Nanobody mutations against a NifU N-terminal domain protein

The target is a NIF system FeS cluster assembly NifU N-terminal domain-containing protein from Candidatus Paceibacterota, possibly a single domain of it. The binder, a nanobody, sits on a mostly helical patch. All structures and binding effects here are inferred by computation, not observed.

Target sequence: MDDLYHEELLEAARNPHNKGQLPDADLSSPPATNSCGDSCHIFLKLSDDKRSISTLSWEGTGCVISTASLSLLSDHIRGKKVIEVLAWDEQTLLGWLGIESFSTARKKCLLLGLNTVQKLLAKT

Starting nanobody, numbered sequentially rather than by an antibody scheme: QVQLVESGGGLVQAGGSLRLSCAASGATFSRFVMTWFRQAPGKEREFVAAVTPSNGFTTYLPSVKGRFTISRDNAKNTVYLQMSSLKPEDTAVYYCGGLRVSPDPSLPPIEYWGQGTQVTVSS

In silico complex, binder last:
């Protein structure tokens, strides 16, 4: 499977959305890494009742897949309820990309951002 | 037909323990956030605990954190709530819930609820 040539993945990686720090974030993660050497730092702004996500901003370095995943995650999460975001999984992210499956190594890159967000939300 | 069936409720003395079970049938729940909610008489339904499908993270109502533990066994399609150090204020009907992303992103999440099991904590 030639997932690296998919237009949505390449576009998201080359023009990442919502990259940057968020000084007034309600929640921020410590820097997170995976065994592939990707890293990210997640910043969340929540709604007033704390049940929805207003904004996700992020910093990080990594491969095409991790960068694209963070970019798409930051767009899709806006306005979503926390409990709904906690239900997201690998298949959710693959659906955004129009990709049926990834290798085990590429799954780590795909999931770094989502796992970081869900871990941050679960601690609150 | 999809069903969530709670069991393990009952009467227990304050300080005691109970383990609630939620057996799911009619669908595989490995992709669902599994939840417990509770409702005391005259009060609104209150979130108790959740466990995520992809990585097993758990979250809890602050007043039960450290006393209650949610867990899931995907092989048995079952979710548990281990309750310890029970207090009279934990008295409620406990509901198991499941929520997943709809395959159609324009549709709301898919939700299922059980019928509930009564937990009564006597002083």
């Amino acid at each position: 499977m030639d997932d690296l040539y998919h237009e949505e993945l390449l576009e998201a990686a080359r023009n990442p959305h919502n990259k940057g720090q968020l000084p007034d974030a309600d929640l921020s993660s410590p820097p997170a890494t995976n065994s592939c050497g990707d890293s990210c730092h997640i910043f969340l702004k929540l709604s007033d009742d704390k049940r929805s996500i207003s904004t996700l901003s992020w910093e990080g370095t990594g491969c095409v897949i991790s960068t694209a995943s963070l970019s798409l995650l930051s767009d899709h999460i806006r306005g979503k309820k926390v409990i709904e975001v906690l239900a997201w999984d690998e298949q959710t992210l693959l659906g955004w990309l129009g990709i049926e499956s990834f290798s085990t190594a590429r799954k780590k890159c795909l999931l770094l951002g989502l796992n970081t967000v869900q871990k941050l939300l679960a601690k609150t | 037909q999809v069903q969530l069936v709670e069991s393990g409720g009952g009467l227990v003395q304050a300080g005691g323990s109970l383990r609630l079970s939620c057996a799911a049938s009619g669908a595989t729940f490995s992709r669902f956030v599994m939840t417990w909610f509770r409702q005391a008489p005259g009060k609104e339904r209150e979130f108790v605990a959740a466990v995520t499908p992809s990585n097993g993270f758990t979250t809890y109502l602050p007043s039960v954190k450290g006393r209650f533990t949610i867990s899931r066994d995907n092989a048995k399609n079952t979710v548990y709530l281990q309750m310890s150090s029970l207090k009279p204020e934990d008295t409620a009907v406990y509901y198991c819930g499941g929520l997943r992303v709809s395959p159609d992103p324009s549709l709301p999440p898919i939700e299922y609820w059980g019928q509930g099991t009564q937990v009564t904590v006597s002083s």

The site includes nonpolar target residues I83, L86, A87 and W88, acidic E84 and D89, and a helical stretch from N115 to A122. Each nanobody mutant is compared with the reference, the best design so far, beginning with the starting sequence.

1. What follows from N to L at position 55 and V to H at position 101? Result: The modelled interaction gets much weaker. Leucine cannot replace the hydrogen bonds from binder N55 in CDR2 to target N115 and Q118. Histidine puts a polar ring where CDR3's valine meets target A87 and W88. No reliable pose emerges.

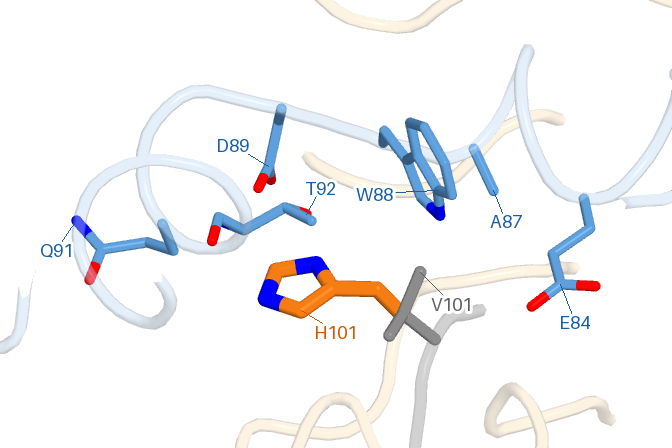
V to H at position 101, with the old side chain gray, the new one orange, and target residues including A87 and W88 blue. Dashes in these pictures mark polar contacts in a single prediction; the text counts only contacts that most of the models share.

2. How do R to Y at position 31 and P to N at position 109 fare? Result: They are predicted to destabilize the complex. In CDR1, tyrosine loses arginine's salt bridge to target D89 and its contact with Q91. In CDR3, asparagine hydrogen-bonds to target E84 where proline rested against it, but binder N55 loses its bond to target N115.

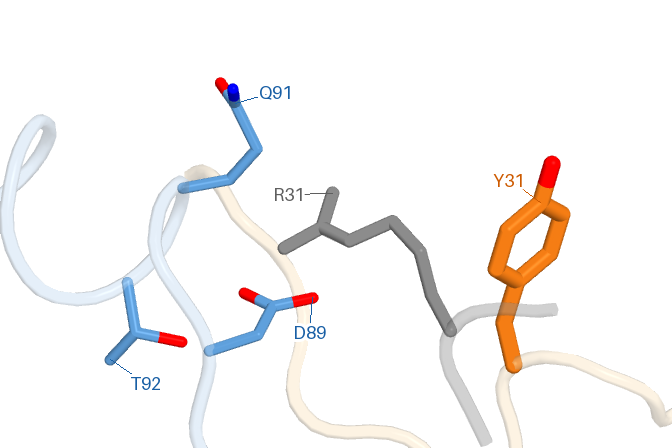
R to Y at position 31, with target D89, Q91 and T92.

3. What about N to S at position 55 with V to I at position 101? Result: By the model, this mutant is far less likely to bind. Its placement is uncertain. Serine may be too short to bridge target N115 and Q118, or isoleucine may crowd target A87 and W88.

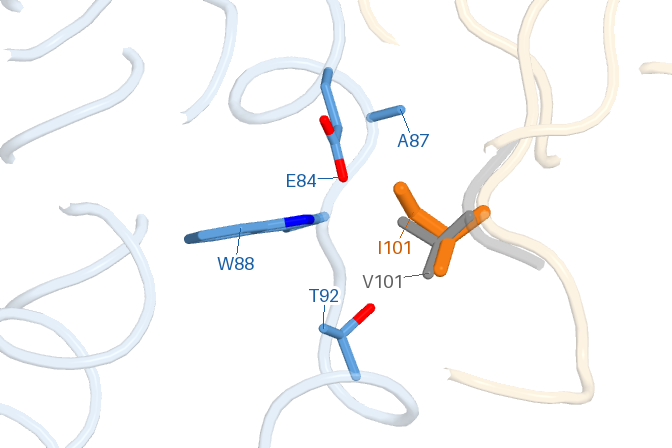
V to I at position 101, near target A87 and W88.

4. What comes of V to A at position 33 and P to L at position 53? Result: The modelled interaction gets stronger, and this mutant becomes the reference. The pose shifts: CDR1 position 33 moves from target L86 and A87 to I83, while CDR2 position 53 leaves target A87. Binder A50 and F47 reach target I83 and R51 respectively, though binder N55 loses its hydrogen bonds. The smaller alanine may let the nanobody settle differently, but neither mutation is tested alone.

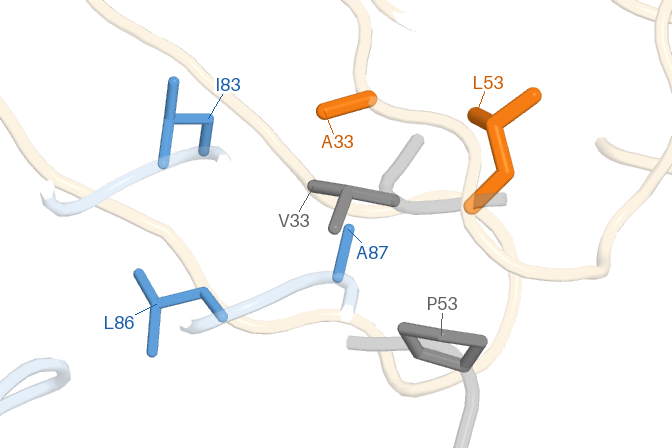
V to A at position 33 and P to L at position 53, with target I83, L86 and A87.

5. What do F to I at position 32 and S to G at position 54 do? Result: They are predicted to stabilize the complex, and both join the reference. Binder F32 only grazed target A87, and neither new residue makes a lasting contact, so the effect may come through loop shape. Binder R31, A33 and T52 now meet target Q91, A87 and Q118 respectively, while the contacts of binder A33 with target I83 and binder F47 with target R51 lapse.

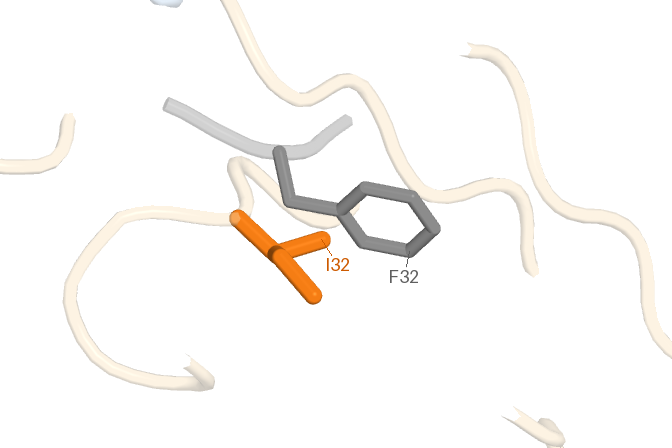
F to I at position 32.

6. What happens with L to P at position 53 and L to K at position 107? Result: Predicted binding becomes much weaker. The reference leucine at 53 now lies against target D89, whereas proline meets A87. Binder T52 leaves target Q118, and binder P105 leaves target W96. CDR3 position 107 has no steady contact in either form.

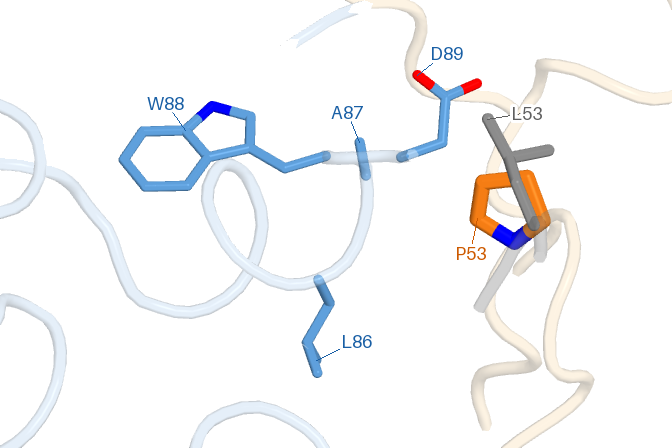
L to P at position 53, beside target A87 and D89.

7. How about R to D at position 31 and T to Y at position 58? Result: The model finds binding far less likely, and offers no dependable pose. Aspartate would face target D89 with a like charge, plausibly turning attraction into repulsion. Binder T58 in CDR2 only brushed target A122.

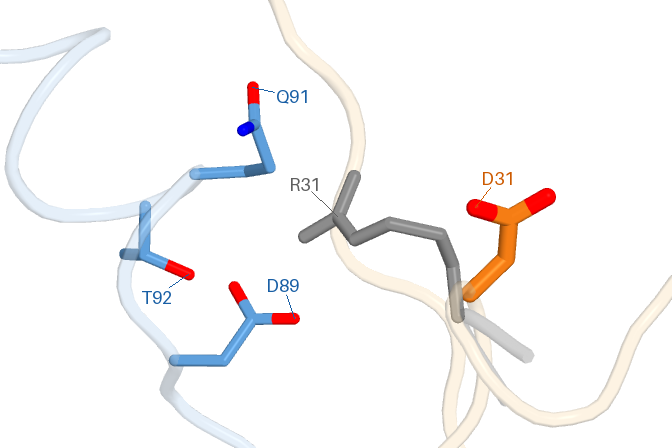
R to D at position 31, overlaid on the reference pose near target D89, Q91 and T92.

8. And R to T at position 31 with V to I at position 101? Result: The pair is predicted to destabilize the complex greatly. The pose is unresolved, but neutral threonine cannot form the salt bridge to target D89, and isoleucine would add bulk beside target W88.

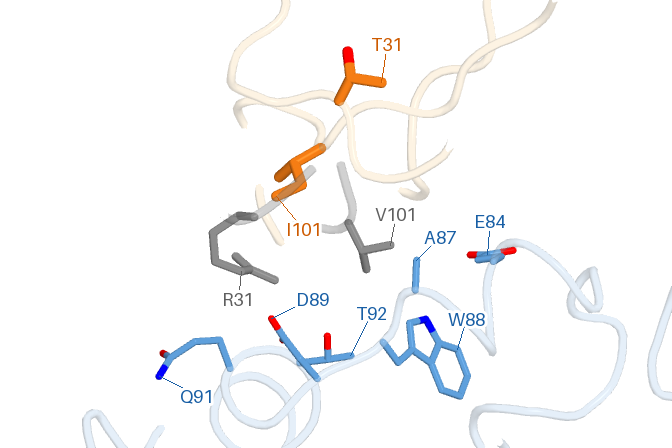
R to T at position 31 and V to I at position 101, with target A87, W88 and D89.

9. What is the effect of T to H at position 52 and L to V at position 99? Result: The modelled interaction weakens sharply, leaving no trustworthy placement. Histidine may be too large for threonine's CDR2 spot against target L86 and Q118. Valine shortens a CDR3 side chain that rested on target E84 and A87.

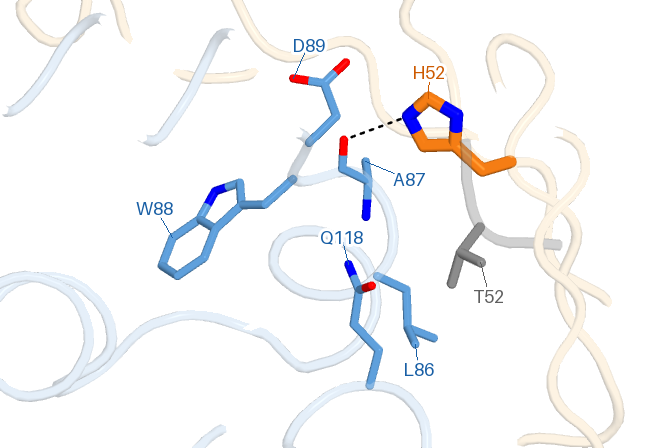
T to H at position 52, near target L86 and Q118.

10. Where do A to V at position 33 and N to R at position 55 lead? Result: Binding is much less likely, by the model. In the current reference, binder N55 again bonds to target N115 and Q118, and arginine keeps only the first. Valine touches target I83 as well as A87, yet binder R31, T52 and L53 each lose packing, suggesting that the larger residues disturb the fit.

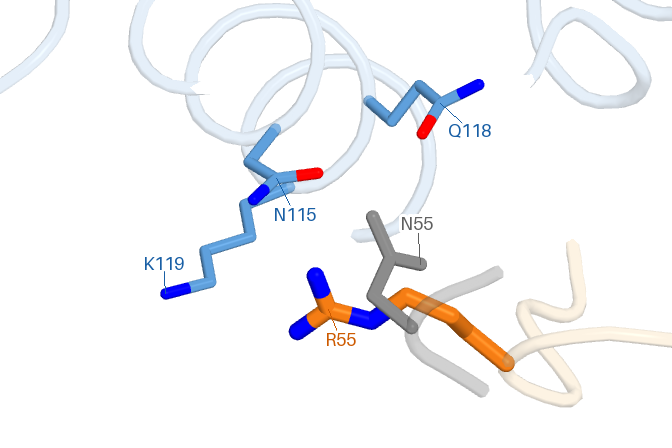
N to R at position 55, with target N115, Q118 and K119.

11. What of R to L at position 31 and P to K at position 109? Result: A large destabilization is predicted. Leucine has no charge to pair with target D89. Lysine might seem suited to target E84, which proline touched, but there is no credible pose to support that pairing.

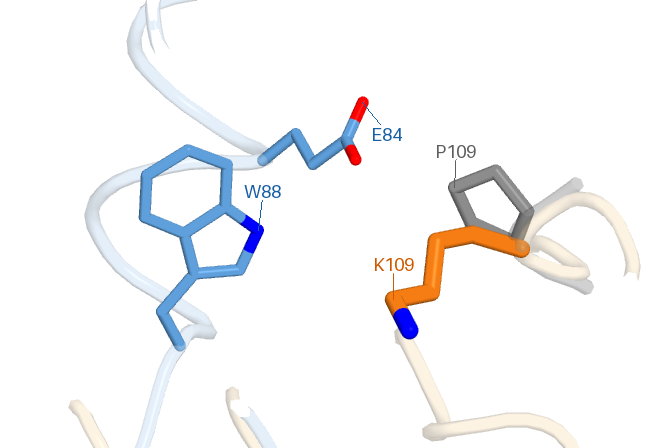
P to K at position 109, overlaid on the reference pose beside target E84 and W88.

12. How does CDR3 respond to L to V at position 99 and P to T at position 103? Result: The computed interaction gets far weaker. Position 99 trades target E84 for I83 while keeping A87. Threonine rests on target Q91, where proline only skimmed Q91, G95 and W96. Binder L53 leaves target D89, while binder E111 gains a salt bridge to target K81. These exchanges do not readily explain so large a drop.

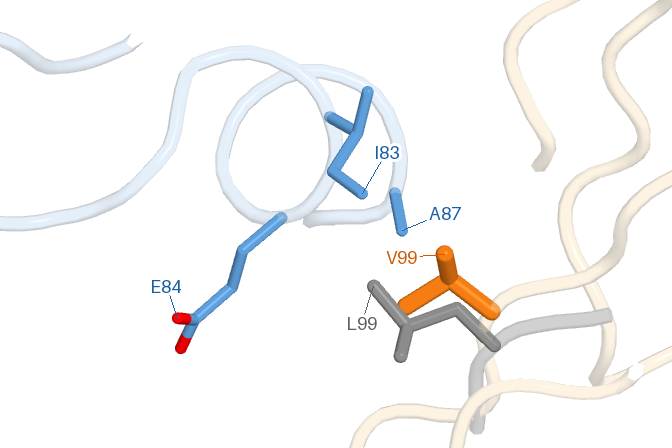
L to V at position 99, with target I83, E84 and A87.

13. What follows from F to L at position 57 and T to L at position 58? Result: These CDR2 mutations are predicted to destabilize the complex severely. Leucine at 57 keeps target Q118 and K119 but exchanges N115 for A122, perhaps covering the helix less well than a flat ring. Position 58 stays marginal. Binder T59 loses its hydrogen bond to the target A122 backbone, and binder T52 leaves target Q118.

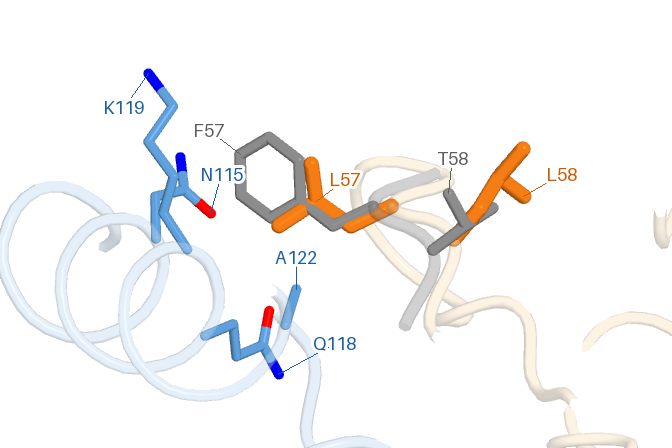
F to L at position 57 and T to L at position 58, along target N115, Q118, K119 and A122.

14. How do R to K at position 31 and A to S at position 33 fare? Result: The modelled interaction gets weaker. Serine keeps alanine's contact with target A87, but lysine, although positive, holds neither target D89 nor Q91. Arginine's broad guanidinium group may matter beyond its charge.

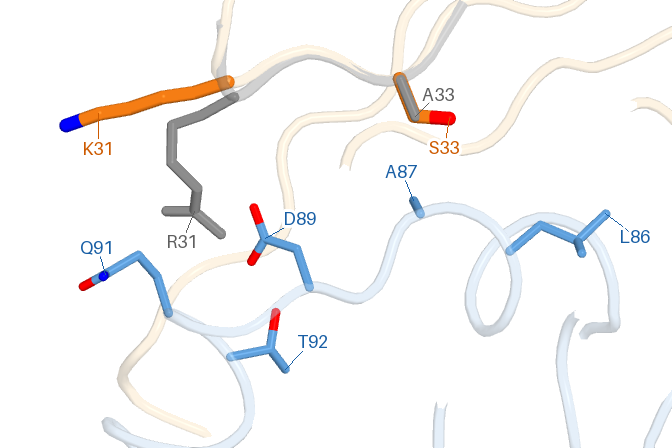
R to K at position 31 and A to S at position 33, with target A87, D89 and Q91.

15. What about L to P at position 53 with N to K at position 55? Result: This mutant is far less likely to bind, according to the model, which cannot place it reliably. It gives up the leucine against target D89 and the amide bonded to target N115 and Q118. Lysine's side chain can donate hydrogen bonds but cannot accept them.

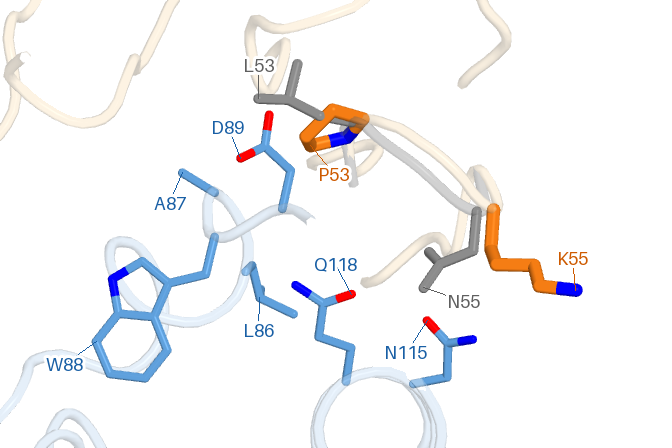
L to P at position 53 and N to K at position 55, with target D89, N115 and Q118.

16. What comes of R to Y at position 100 and P to K at position 108? Result: The pair is predicted to stabilize the complex and is carried into the reference. Neither CDR3 position steadily touches the target before or after, and binder V101 loses target A87. The contacts do not explain the gain.

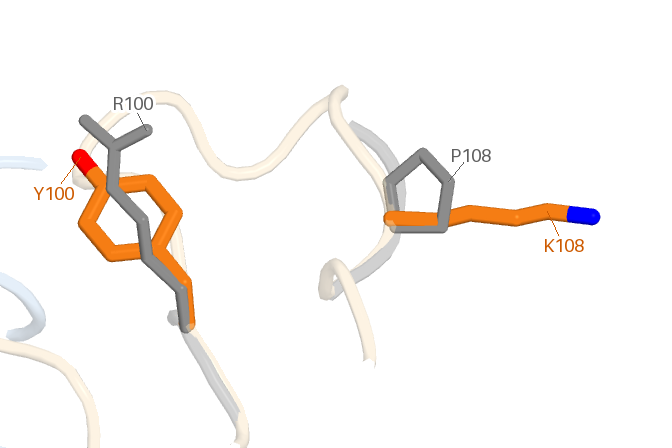
R to Y at position 100 and P to K at position 108.

17. What happens with L to V at position 53 and L to P at position 99? Result: The modelled interaction becomes much weaker. The pose moves, and neither replacement keeps a steady contact, whereas binder L53 met target D89 and binder L99 met target E84 and A87. Proline may also distort the base of CDR3.

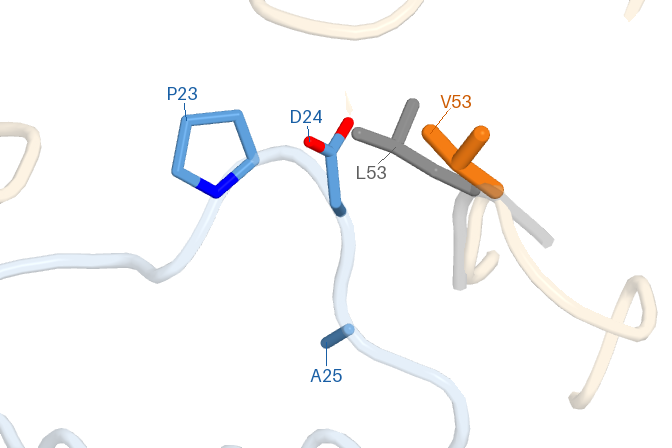
L to V at position 53, with the reference overlaid on the mutant's pose near target P23, D24 and A25.

18. How about R to K at position 31 and T to V at position 59? Result: By the model, binding is less likely. Lysine loses arginine's links to target D89, Q91 and T92. Valine touches target L86 and A122 but lacks the hydroxyl that bonded to the A122 backbone. Binder P105 gains a contact with target H76, apparently too little to compensate.

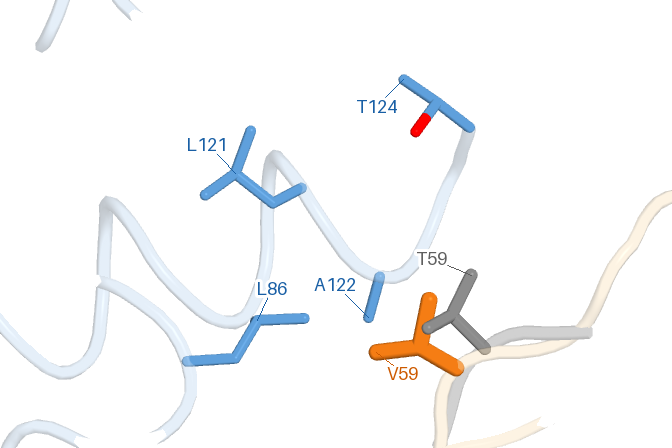
T to V at position 59, near target L86, L121 and A122.

The best design overall is mutant 16, which also carries the mutations of mutants 4 and 5. It has a confidently modelled interface and is predicted to be far more likely to bind than the start.

Final sequence: QVQLVESGGGLVQAGGSLRLSCAASGATFSRIAMTWFRQAPGKEREFVAAVTLGNGFTTYLPSVKGRFTISRDNAKNTVYLQMSSLKPEDTAVYYCGGLYVSPDPSLKPIEYWGQGTQVTVSS

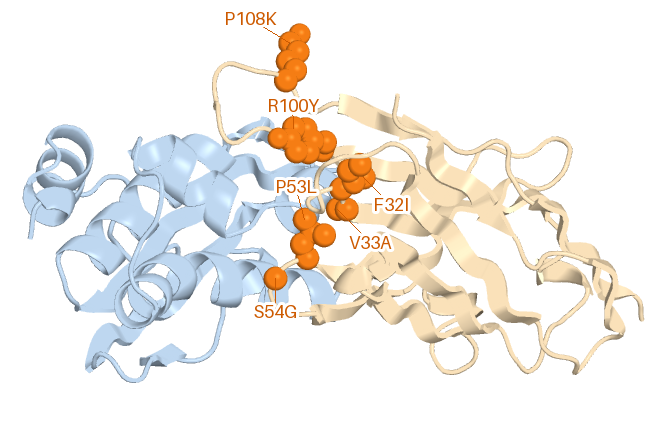
The whole final complex, with the target pale blue, the binder pale orange, and side chains that differ from the start as orange spheres.

What does this target want from a binder? The predictions favor arginine at 31 against target D89, asparagine at 55 for target N115 and Q118, phenylalanine at 57 along that helix, and threonines at 52 and 59 for target L86 and A122 respectively. They also favor a small alanine at 33 over target A87, with nonpolar packing from binder L53, L99, V101, P105 and P109. Binder I32, G54, Y100 and K108 accompany predicted gains without direct contact. Because mutations come in pairs, each preference is an inference. The pattern argues against replacing binder R31, even with lysine, giving up the amide at 55, or shortening the leucine at 99.